# Mutating a minibinder against a bacterial deaminase-reductase domain protein

The target is a bacterial bifunctional deaminase-reductase C-terminal domain-containing protein: MNIYHGVVKQLVRANLVIGIDGSTTVNGGSKGLSSRIDRDRFHAMRKEFDVILIGGETARNEPYGRTPIPLVVISRSSTVPVMVADNPMLNLWNISPEVAIKKCQAEIGKKVLIEGGPNFLKAALPWIDEISITRANVSEGENQIDLDSLLKDFSLIDETSTGAEKYQLFKRIN

The starting design is a 72-residue minibinder: IDPSKTTVRLSPRSREGGNHHQLYARRDESGEILRLFLVNMDTEEVEVIGPDHPKWDELLPVAKRELALMAQ

Co-folded model of the target and the binder:
């Protein structure tokens, strides 16, 4: 049965990795937070979604030159970042987070995966249904996110642990 | 590549040689297919298929059929 032609439910999920103190970077990037197990987990997650949506700062600083699903970058600049230039399924849009999510769902696919950055995530928050968090056992990083503020309208629905890491799924309270 | 164009997911996954594949199309504003992408979902390898590619004549009719089914 072709499930993609049957019933495809809308979903907007954010996926992020944070330290125990809320840090979103270590030494200026997310690599220091992400274990091999977490990288395998988010690579598998991408393939369950229709489109990856990120902000311009993430596109400039993280390795999105190759993705298994279409990539949408939201940026005020029309210049294609070097880090994403080789991605053949790149879409570069200069629109608001709300319009971007709706355009993704109307034109690309119903399941949207937001992979940051923290500023884009905060701006998109009203339109996010689920937040997937990897809690890395890392402290003294940079760019701390206020988890209480981020998660105030969400409840924890799933949690697993592997070694020193914790994987949490939050769903919007409605 | 014109990143202002939209890439549309066209076909359900199919199995070939033990691997799952997904077809995507990038279209212009008139709906004309500019390029196809055949993704091996197990290896994440992306094959970029333009009009000069050997698979273009094979895959373009498939893409058009899927778009017609999706258009309602």
């Amino acid at each position: 049965m072709n499930i993609y032609h049957g019933v495809v439910k809308q979903l907007v999920r954010a996926n992020l990795v944070i330290g125990i103190d809320g840090s979103t970077t270590v030494n200026g990037g997310s690599k220091g937070l992400s274990s091999r197990i977490d990288r395998d987990r988010f690579h598998a997650m991408r393939k369950e979604f229709d489109v990856i949506l990120i902000g311009g700062e993430t596109a400039r600083n993280e390795p999105y030159g190759r993705t298994p699903i279409p990539l949408v970058v939201i940026s005020r600049s029309s210049t294609v970042p070097v880090m994403v230039a080789d991605n053949p399924m790149l879409n570069l849009w200069n629109i608001s987070p709300e319009v971007a999510i709706k355009k993704c769902q109307a034109e690309i696919g119903k399941k949207v995966l937001i992979e940051g950055g923290p500023n884009f995530l905060k701006a998109a928050l009203p339109w996010i249904d689920e937040i997937s968090i990897t809690r890395a056992n890392v402290s003294e990083g940079e760019n701390q996110i206020d988890l209480d503020s981020l998660l105030k309208d969400f409840s924890l629905i799933d949690e697993t642990s592997t070694g020193a890491e914790k994987y949490q799924l939050f769903k919007r309270i409605n | 590549i014109d990143p202002s164009k939209t890439t549309v997911r066209l076909s359900p996954r199919s199995r070939e040689g033990g691997n799952h594949h997904q077809l995507y199309a990038r279209r212009d504003e008139s709906g004309e297919i500019l390029r196809l992408f055949l993704v091996n979902m197990d290896t994440e390898e992306v094959e970029v298929i333009g009009p000069d590619h050997p698979k273009w004549d094979e895959l373009l009719p498939v893409a058009k059929r899927e778009l017609a089914l999706m258009a309602q």

The binder's strands face a largely nonpolar target patch formed by P68, P70, P88 and M89. Around it lie the target's L90–L92 strand, charged K47 and D50, helical E107 and I108, and N-terminal loop.

None of these binders has been made or tested, so all structures and binding effects are predictions. Each variant is built from, and compared with, the incumbent, the best design so far.

## Variant 1: P3T, R9P, Y24V

Binder P3 rests on the target's L90–L92 strand, with a backbone hydrogen bond to L92. Binder R9 forms a salt bridge with target D50, and Y24 covers target P70 and M89.

The combination is predicted to be deleterious. T3 loses the backbone bond, P9 the salt bridge, and V24 the contact with target P70. Any of these losses could matter, and the starting design stays.

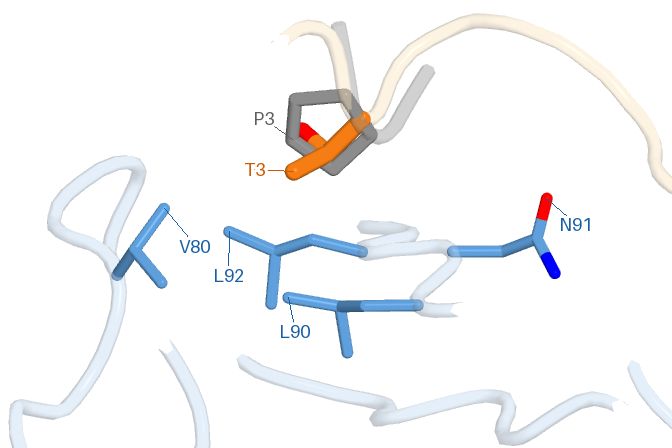
P3T near target L90–L92, with the old side chain gray, the new one orange and target residues blue. Dashes in these pictures mark polar contacts in a single prediction; the text follows the consensus of the predictions, so the two can differ.

## Variant 2: V46I

Binder V46, in the fourth strand, lies against target P88.

Isoleucine is predicted to be beneficial, and this variant becomes the incumbent. I46 meets the same proline, while the pose shifts and binder I1 and T6 lose contacts. The extra carbon may improve the nonpolar fit, though the contacts do not explain the gain.

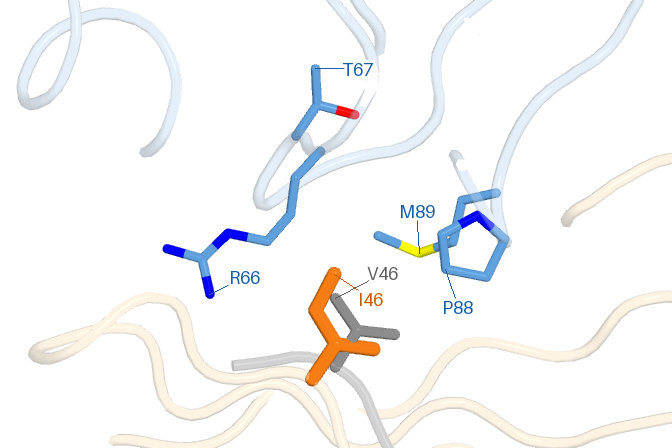
V46I with target R66, T67, P88 and M89.

## Variant 3: L10H, M41W, V48I

Binder L10 grazes target I108, M41 touches and hydrogen-bonds to target K47, and V48 meets target P88.

Together the mutations are predicted to be deleterious and are dropped. W41 and I48 keep the old interactions, and H10 adds a backbone bond to target I108, so the contacts offer no clear cause.

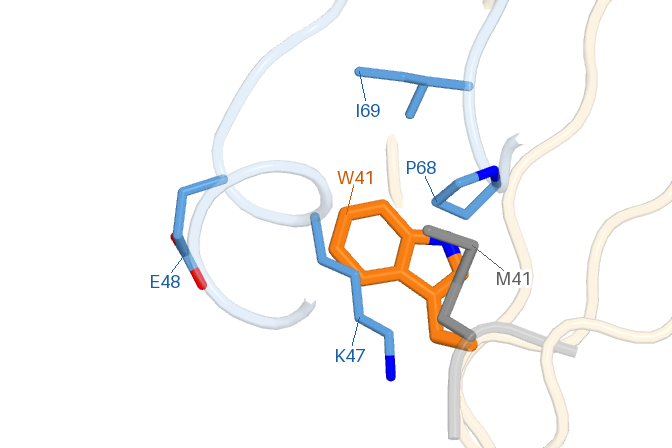
M41W with target K47, E48, P68 and I69.

## Variant 4: P3I, K5D, A71K

Binder P3 now nestles among target V80, L90 and L92, retaining its backbone bond. Binder K5 and A71 have no lasting target contact.

The predicted effect is strongly deleterious, so the incumbent stands. In a shifted pose, I3 touches only target L92, without the bond; D5 brushes target N91, and K71 stays free. Loosening the binder's opening loop may contribute, but so may the altered charges.

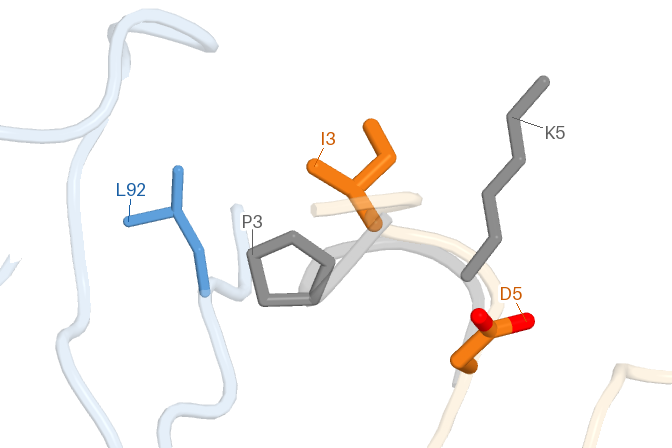
P3I and K5D near target L92, with the old binder overlaid on the new pose.

## Variant 5: P3V, V39I

Binder P3 holds the opening loop against target V80, L90 and L92, while V39, in the third strand, contacts target P68 and M89.

This pair is predicted to be deleterious and is set aside. V3 loses the backbone bond, I39 keeps its partners, and the pose moves, separating binder I46 from target P88. Either mutation might disturb how the sheet sits.

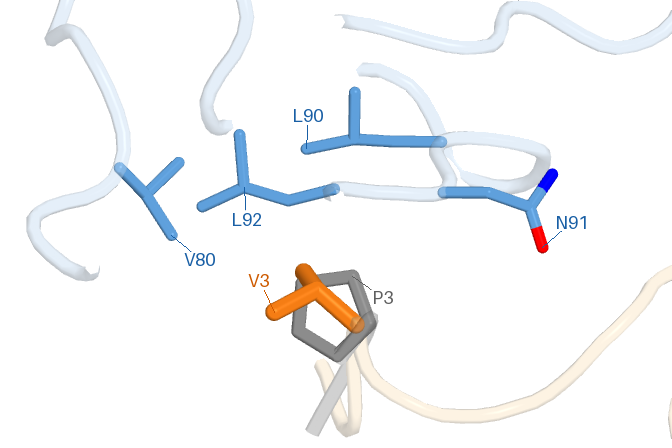
P3V with target V80, L90, N91 and L92.

## Variant 6: R26F

From the binder's second strand, R26 hydrogen-bonds to the backbone of target P88 and L90.

On its own, this mutation is predicted to be strongly deleterious, and arginine stays. F26 only skims target L90. Arginine can donate hydrogen bonds to backbone carbonyls and a phenyl ring cannot, which probably explains the cost.

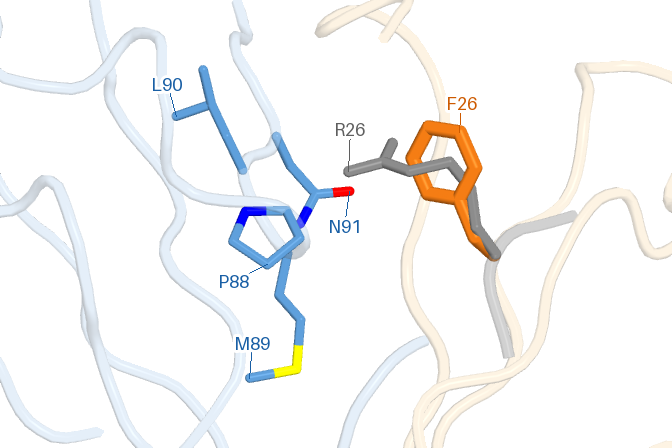
R26F beside target P88–N91.

## Variant 7: S4R, S14F, Q22R

Binder S4 lightly touches target L92, while strand residues S14 and Q22 make no steady contact.

The trio is predicted to be beneficial and joins V46I in the incumbent. R4 bonds to the backbone of target S78, and F14 lies against target M1 and I3. R22 pairs with target D50 and bonds to the backbone of target K47 and F49. Binder R13 and R15 also gain backbone bonds to target Y4 and N2. The benefit plausibly reflects a broader interface, although no mutation is isolated.

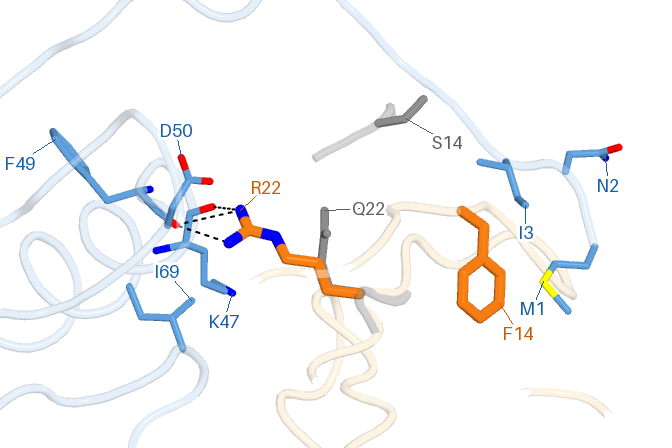
S14F and Q22R with target M1–I3, K47, F49 and D50, the old binder overlaid on the new pose.

## Variant 8: P3V

In this incumbent, binder P3 contacts target V80 and L90 and shares a backbone bond with target L92.

Valine is predicted to be neutral and is not adopted. V3 has no steady contact, and neighboring R4 lets go of target S78 and L92. Perhaps the broader interface now depends less on this loop.

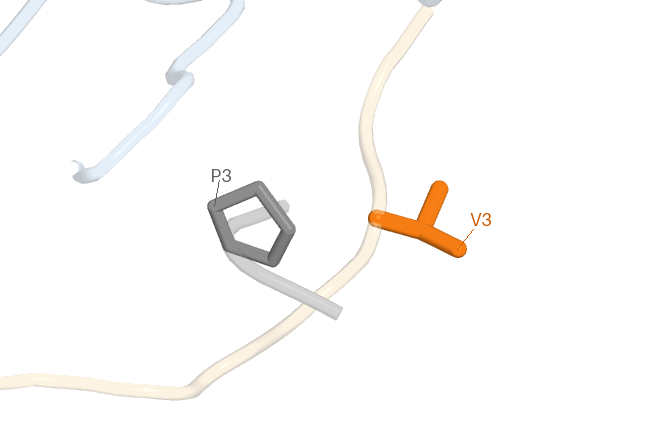
P3V with the old binder overlaid on the new pose and no target residue near enough to draw.

## Variant 9: R26I, M41D

Binder R26 bridges the backbone of target P88 and L90, and M41 leans on target K47.

The prediction is strongly deleterious, leaving the incumbent in place. No reliable pose emerges, so new contacts cannot be assigned. Isoleucine's inability to replace arginine's hydrogen bonds is a likely factor, though D41 may contribute.

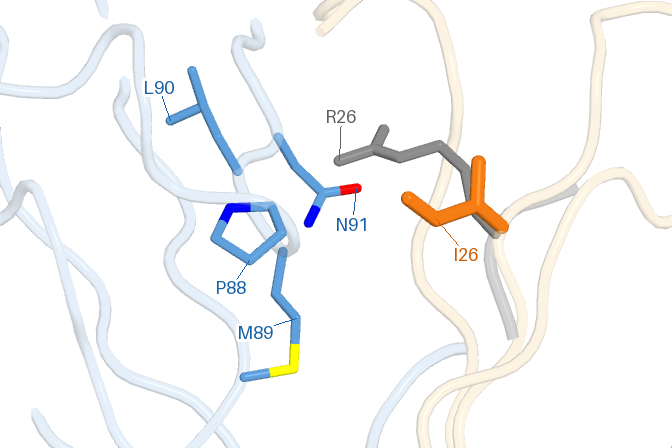
R26I with target P88–N91.

## Variant 10: V8T, Y24R, R26E

Binder V8 and Y24 both cover target P70 and M89, and hydrogen-bond to target N91 and D50, respectively. Binder R26 holds the target backbone at P88 and L90.

These mutations are predicted to be strongly deleterious and are discarded. T8 bonds instead to the backbone of target E107, R24 stays on the patch, and E26 disengages. Glutamate is a poor partner for carbonyl oxygens, and added polarity over the nonpolar patch may compound the loss.

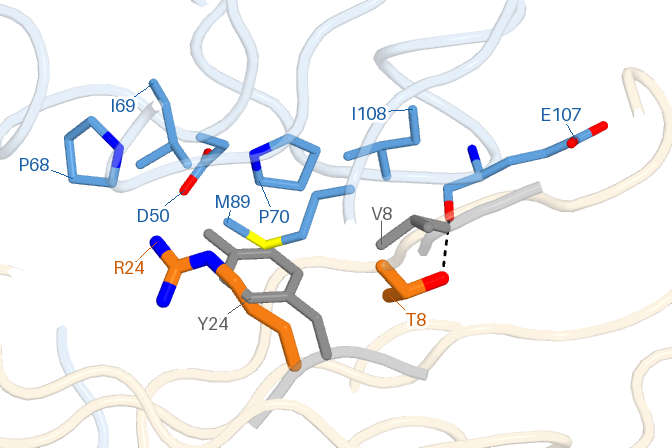
Y24R and V8T with target D50, I69, P70, M89 and E107.

## Variant 11: L10P, E44K

Binder L10 touches target D50 and I108, sharing a backbone bond with the latter. Binder E44 contacts target P68 and forms a salt bridge with target K47.

A strongly deleterious effect is predicted, and neither mutation is kept. P10 loses the backbone bond, while K44 loses the salt bridge and touches target H43. Proline, lacking an amide hydrogen, may disrupt the strand, and lysine may be repelled by target K47.

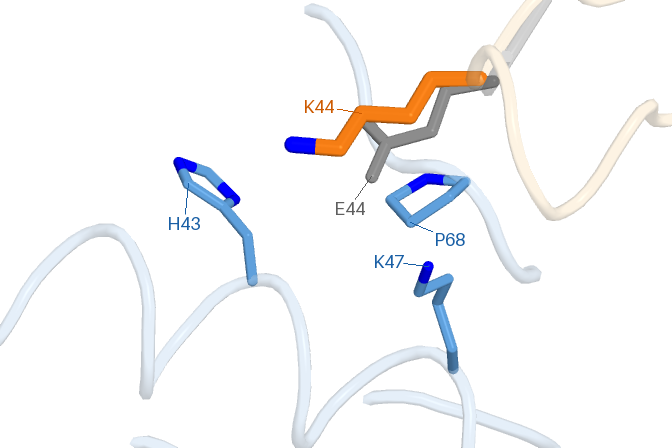
E44K with target H43, K47 and P68.

## Variant 12: R4T, T7V, R22H

Binder R4 bonds to the backbone of target S78, and T7 grazes target N91 and W93. Binder R22 engages target D50 and the nearby backbone.

The variant is predicted to be deleterious, so the incumbent remains. T4 and V7 make only glancing contacts, H22 makes no steady one, and binder R13 and Y24 lose their bonds to target D50. Histidine, shorter and mostly uncharged, may fail to sustain this polar network.

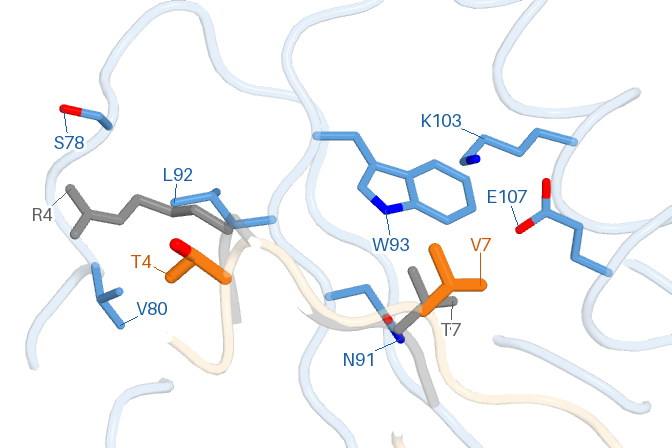
T7V and R4T with target S78, N91, L92 and W93.

## Variant 13: T7V, H20E, V48Q

Binder T7 sits at the fringe of target N91 and W93. Neither H20 nor V48 of the binder now contacts the target consistently.

This set is predicted to be beneficial and is carried forward. V7 settles against target P70, M89 and N91, E20 hydrogen-bonds to target Y4, and Q48 reaches target P88. Better nonpolar coverage and the new bond could both help. T7V also appeared in the previous variant, so its own contribution is uncertain.

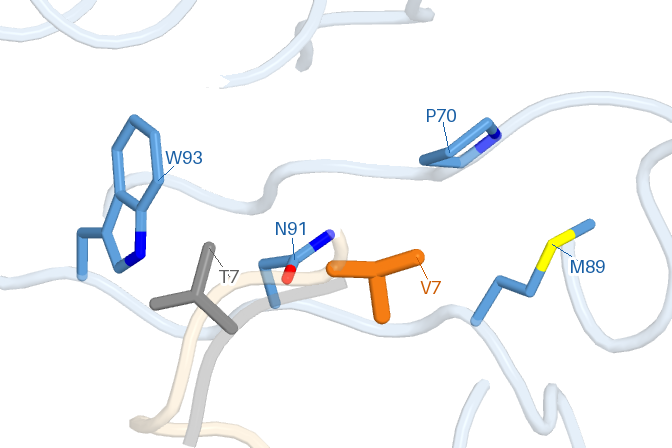
T7V with target P70, M89, N91 and W93.

## Variant 14: R26Y

Binder R26 still bonds to the backbone of target P88 and L90.

Tyrosine is predicted to be strongly deleterious and is rejected. Y26 finds no stable contact, and binder T6 parts from target W93. A hydroxyl on a rigid ring apparently cannot stand in for arginine's flexible reach and multiple donors.

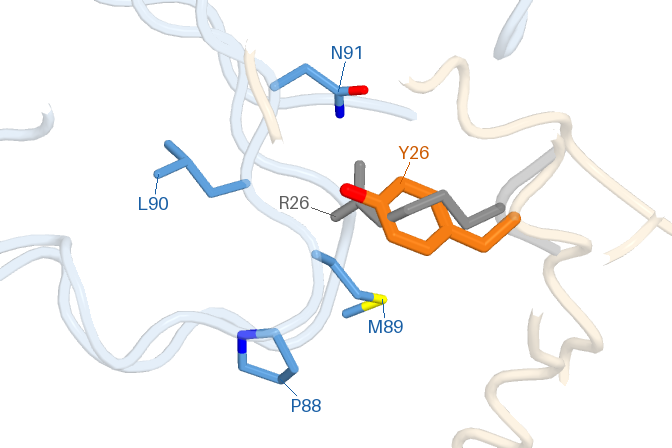
R26Y beside target P88–N91.

## Variant 15: R4N, R13V, E45R

Binder R13 lies against target Y4, their backbones hydrogen-bonded. Binder R4 only brushes target L92 and W93, as E45 does target R66.

The predicted result is deleterious, and the incumbent is unchanged. V13 keeps the backbone bond but loses the packing, while N4 and R45 remain peripheral. Valine may be too short to cover the tyrosine ring.

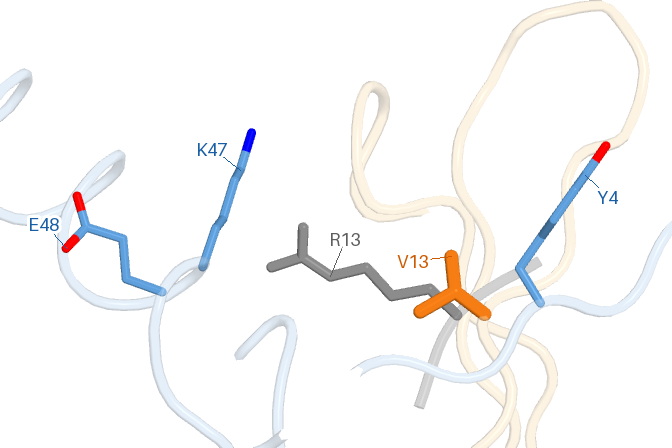
R13V with target Y4, K47 and E48.

## Variant 16: P12L, R15K

Binder P12 touches target Y4 and H5, and R15 shares a backbone bond with target N2.

The pair is predicted to be neutral and is not retained. L12 contacts target I3, while K15 preserves the bond and touches target Y4. Contacts seem to be traded evenly, and a backbone bond can survive a conservative side-chain swap.

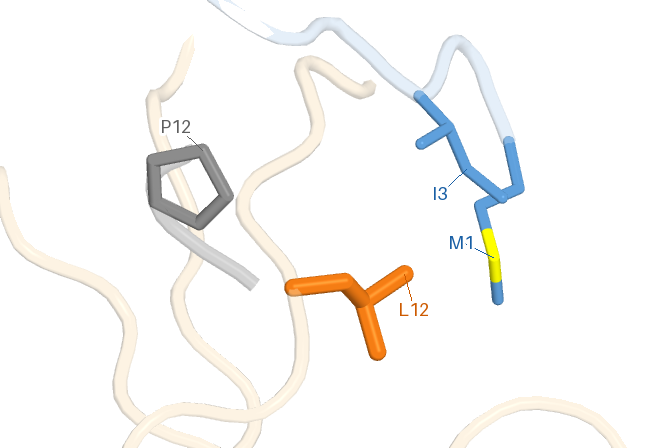
P12L near target M1 and I3, with the old binder overlaid on the new pose.

## Variant 17: P12A, V62I

Binder P12 sits against target Y4 and H5, while V62, in the binder's helix, just reaches target M1 and I3.

These mutations are predicted to be beneficial and enter the incumbent. A12 has no steady contact, I62 rests on target M1, and binder R4 regains target S78 and L92. Isoleucine's added bulk may suit the methionine, or removing proline may relax the strand.

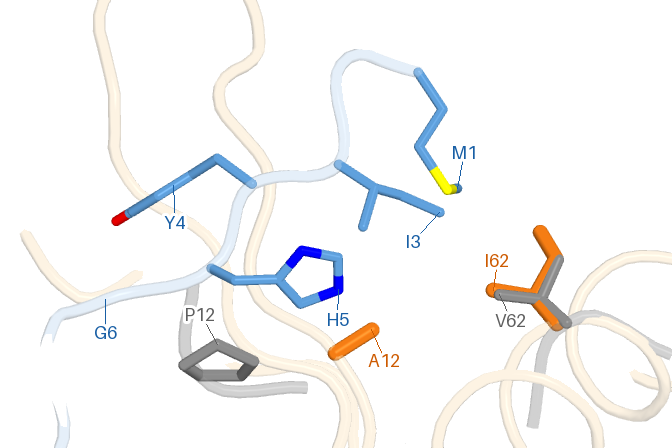
V62I and P12A with target M1, I3, Y4 and H5.

## What this target wants from a binder

The best design overall is variant 17: IDPRKTVVRLSARFREGGNEHRLYARRDESGEILRLFLVNMDTEEIEQIGPDHPKWDELLPIAKRELALMAQ

It carries S4R, T7V, P12A, S14F, H20E, Q22R, V46I, V48Q and V62I. It is predicted to bind far better than the start, with a confidently modelled interface.

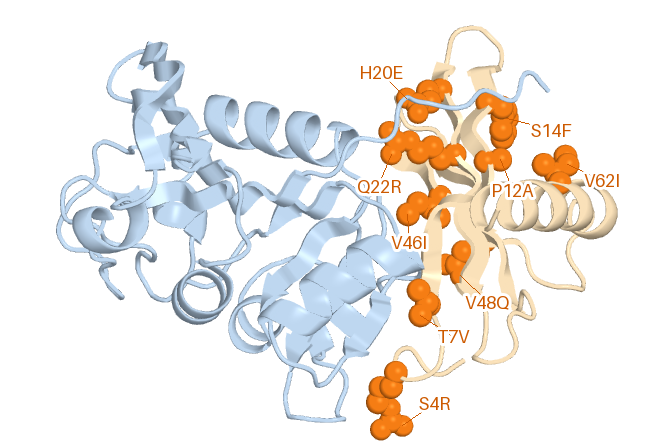
The final complex, with the target pale blue, the binder pale orange and mutated side chains as orange spheres.

The predictions most clearly favor arginine at binder position 26, bonding to the backbone of target P88 and L90. Beside it, they favor nonpolar or aromatic side chains, with binder V8, Y24, F37 and I46 covering target P70, P88 and M89. Complementary charges border this patch: binder E44 pairs with target K47 and binder R13 with target D50, while R22 reaches the neighboring target backbone.

The favored designs also engage the target's N-terminal loop, through backbone bonds from binder positions 13 and 15, hydrophobic F14 and I62, and the hydrogen-bond acceptor E20. These features arose in grouped mutations, so their individual worth is less certain.

Above all, the predictions argue against replacing binder R26. More tentatively, they disfavor proline at binder positions 9 and 10, a positive charge at 44, and shorter side chains at 13, 22 and 24.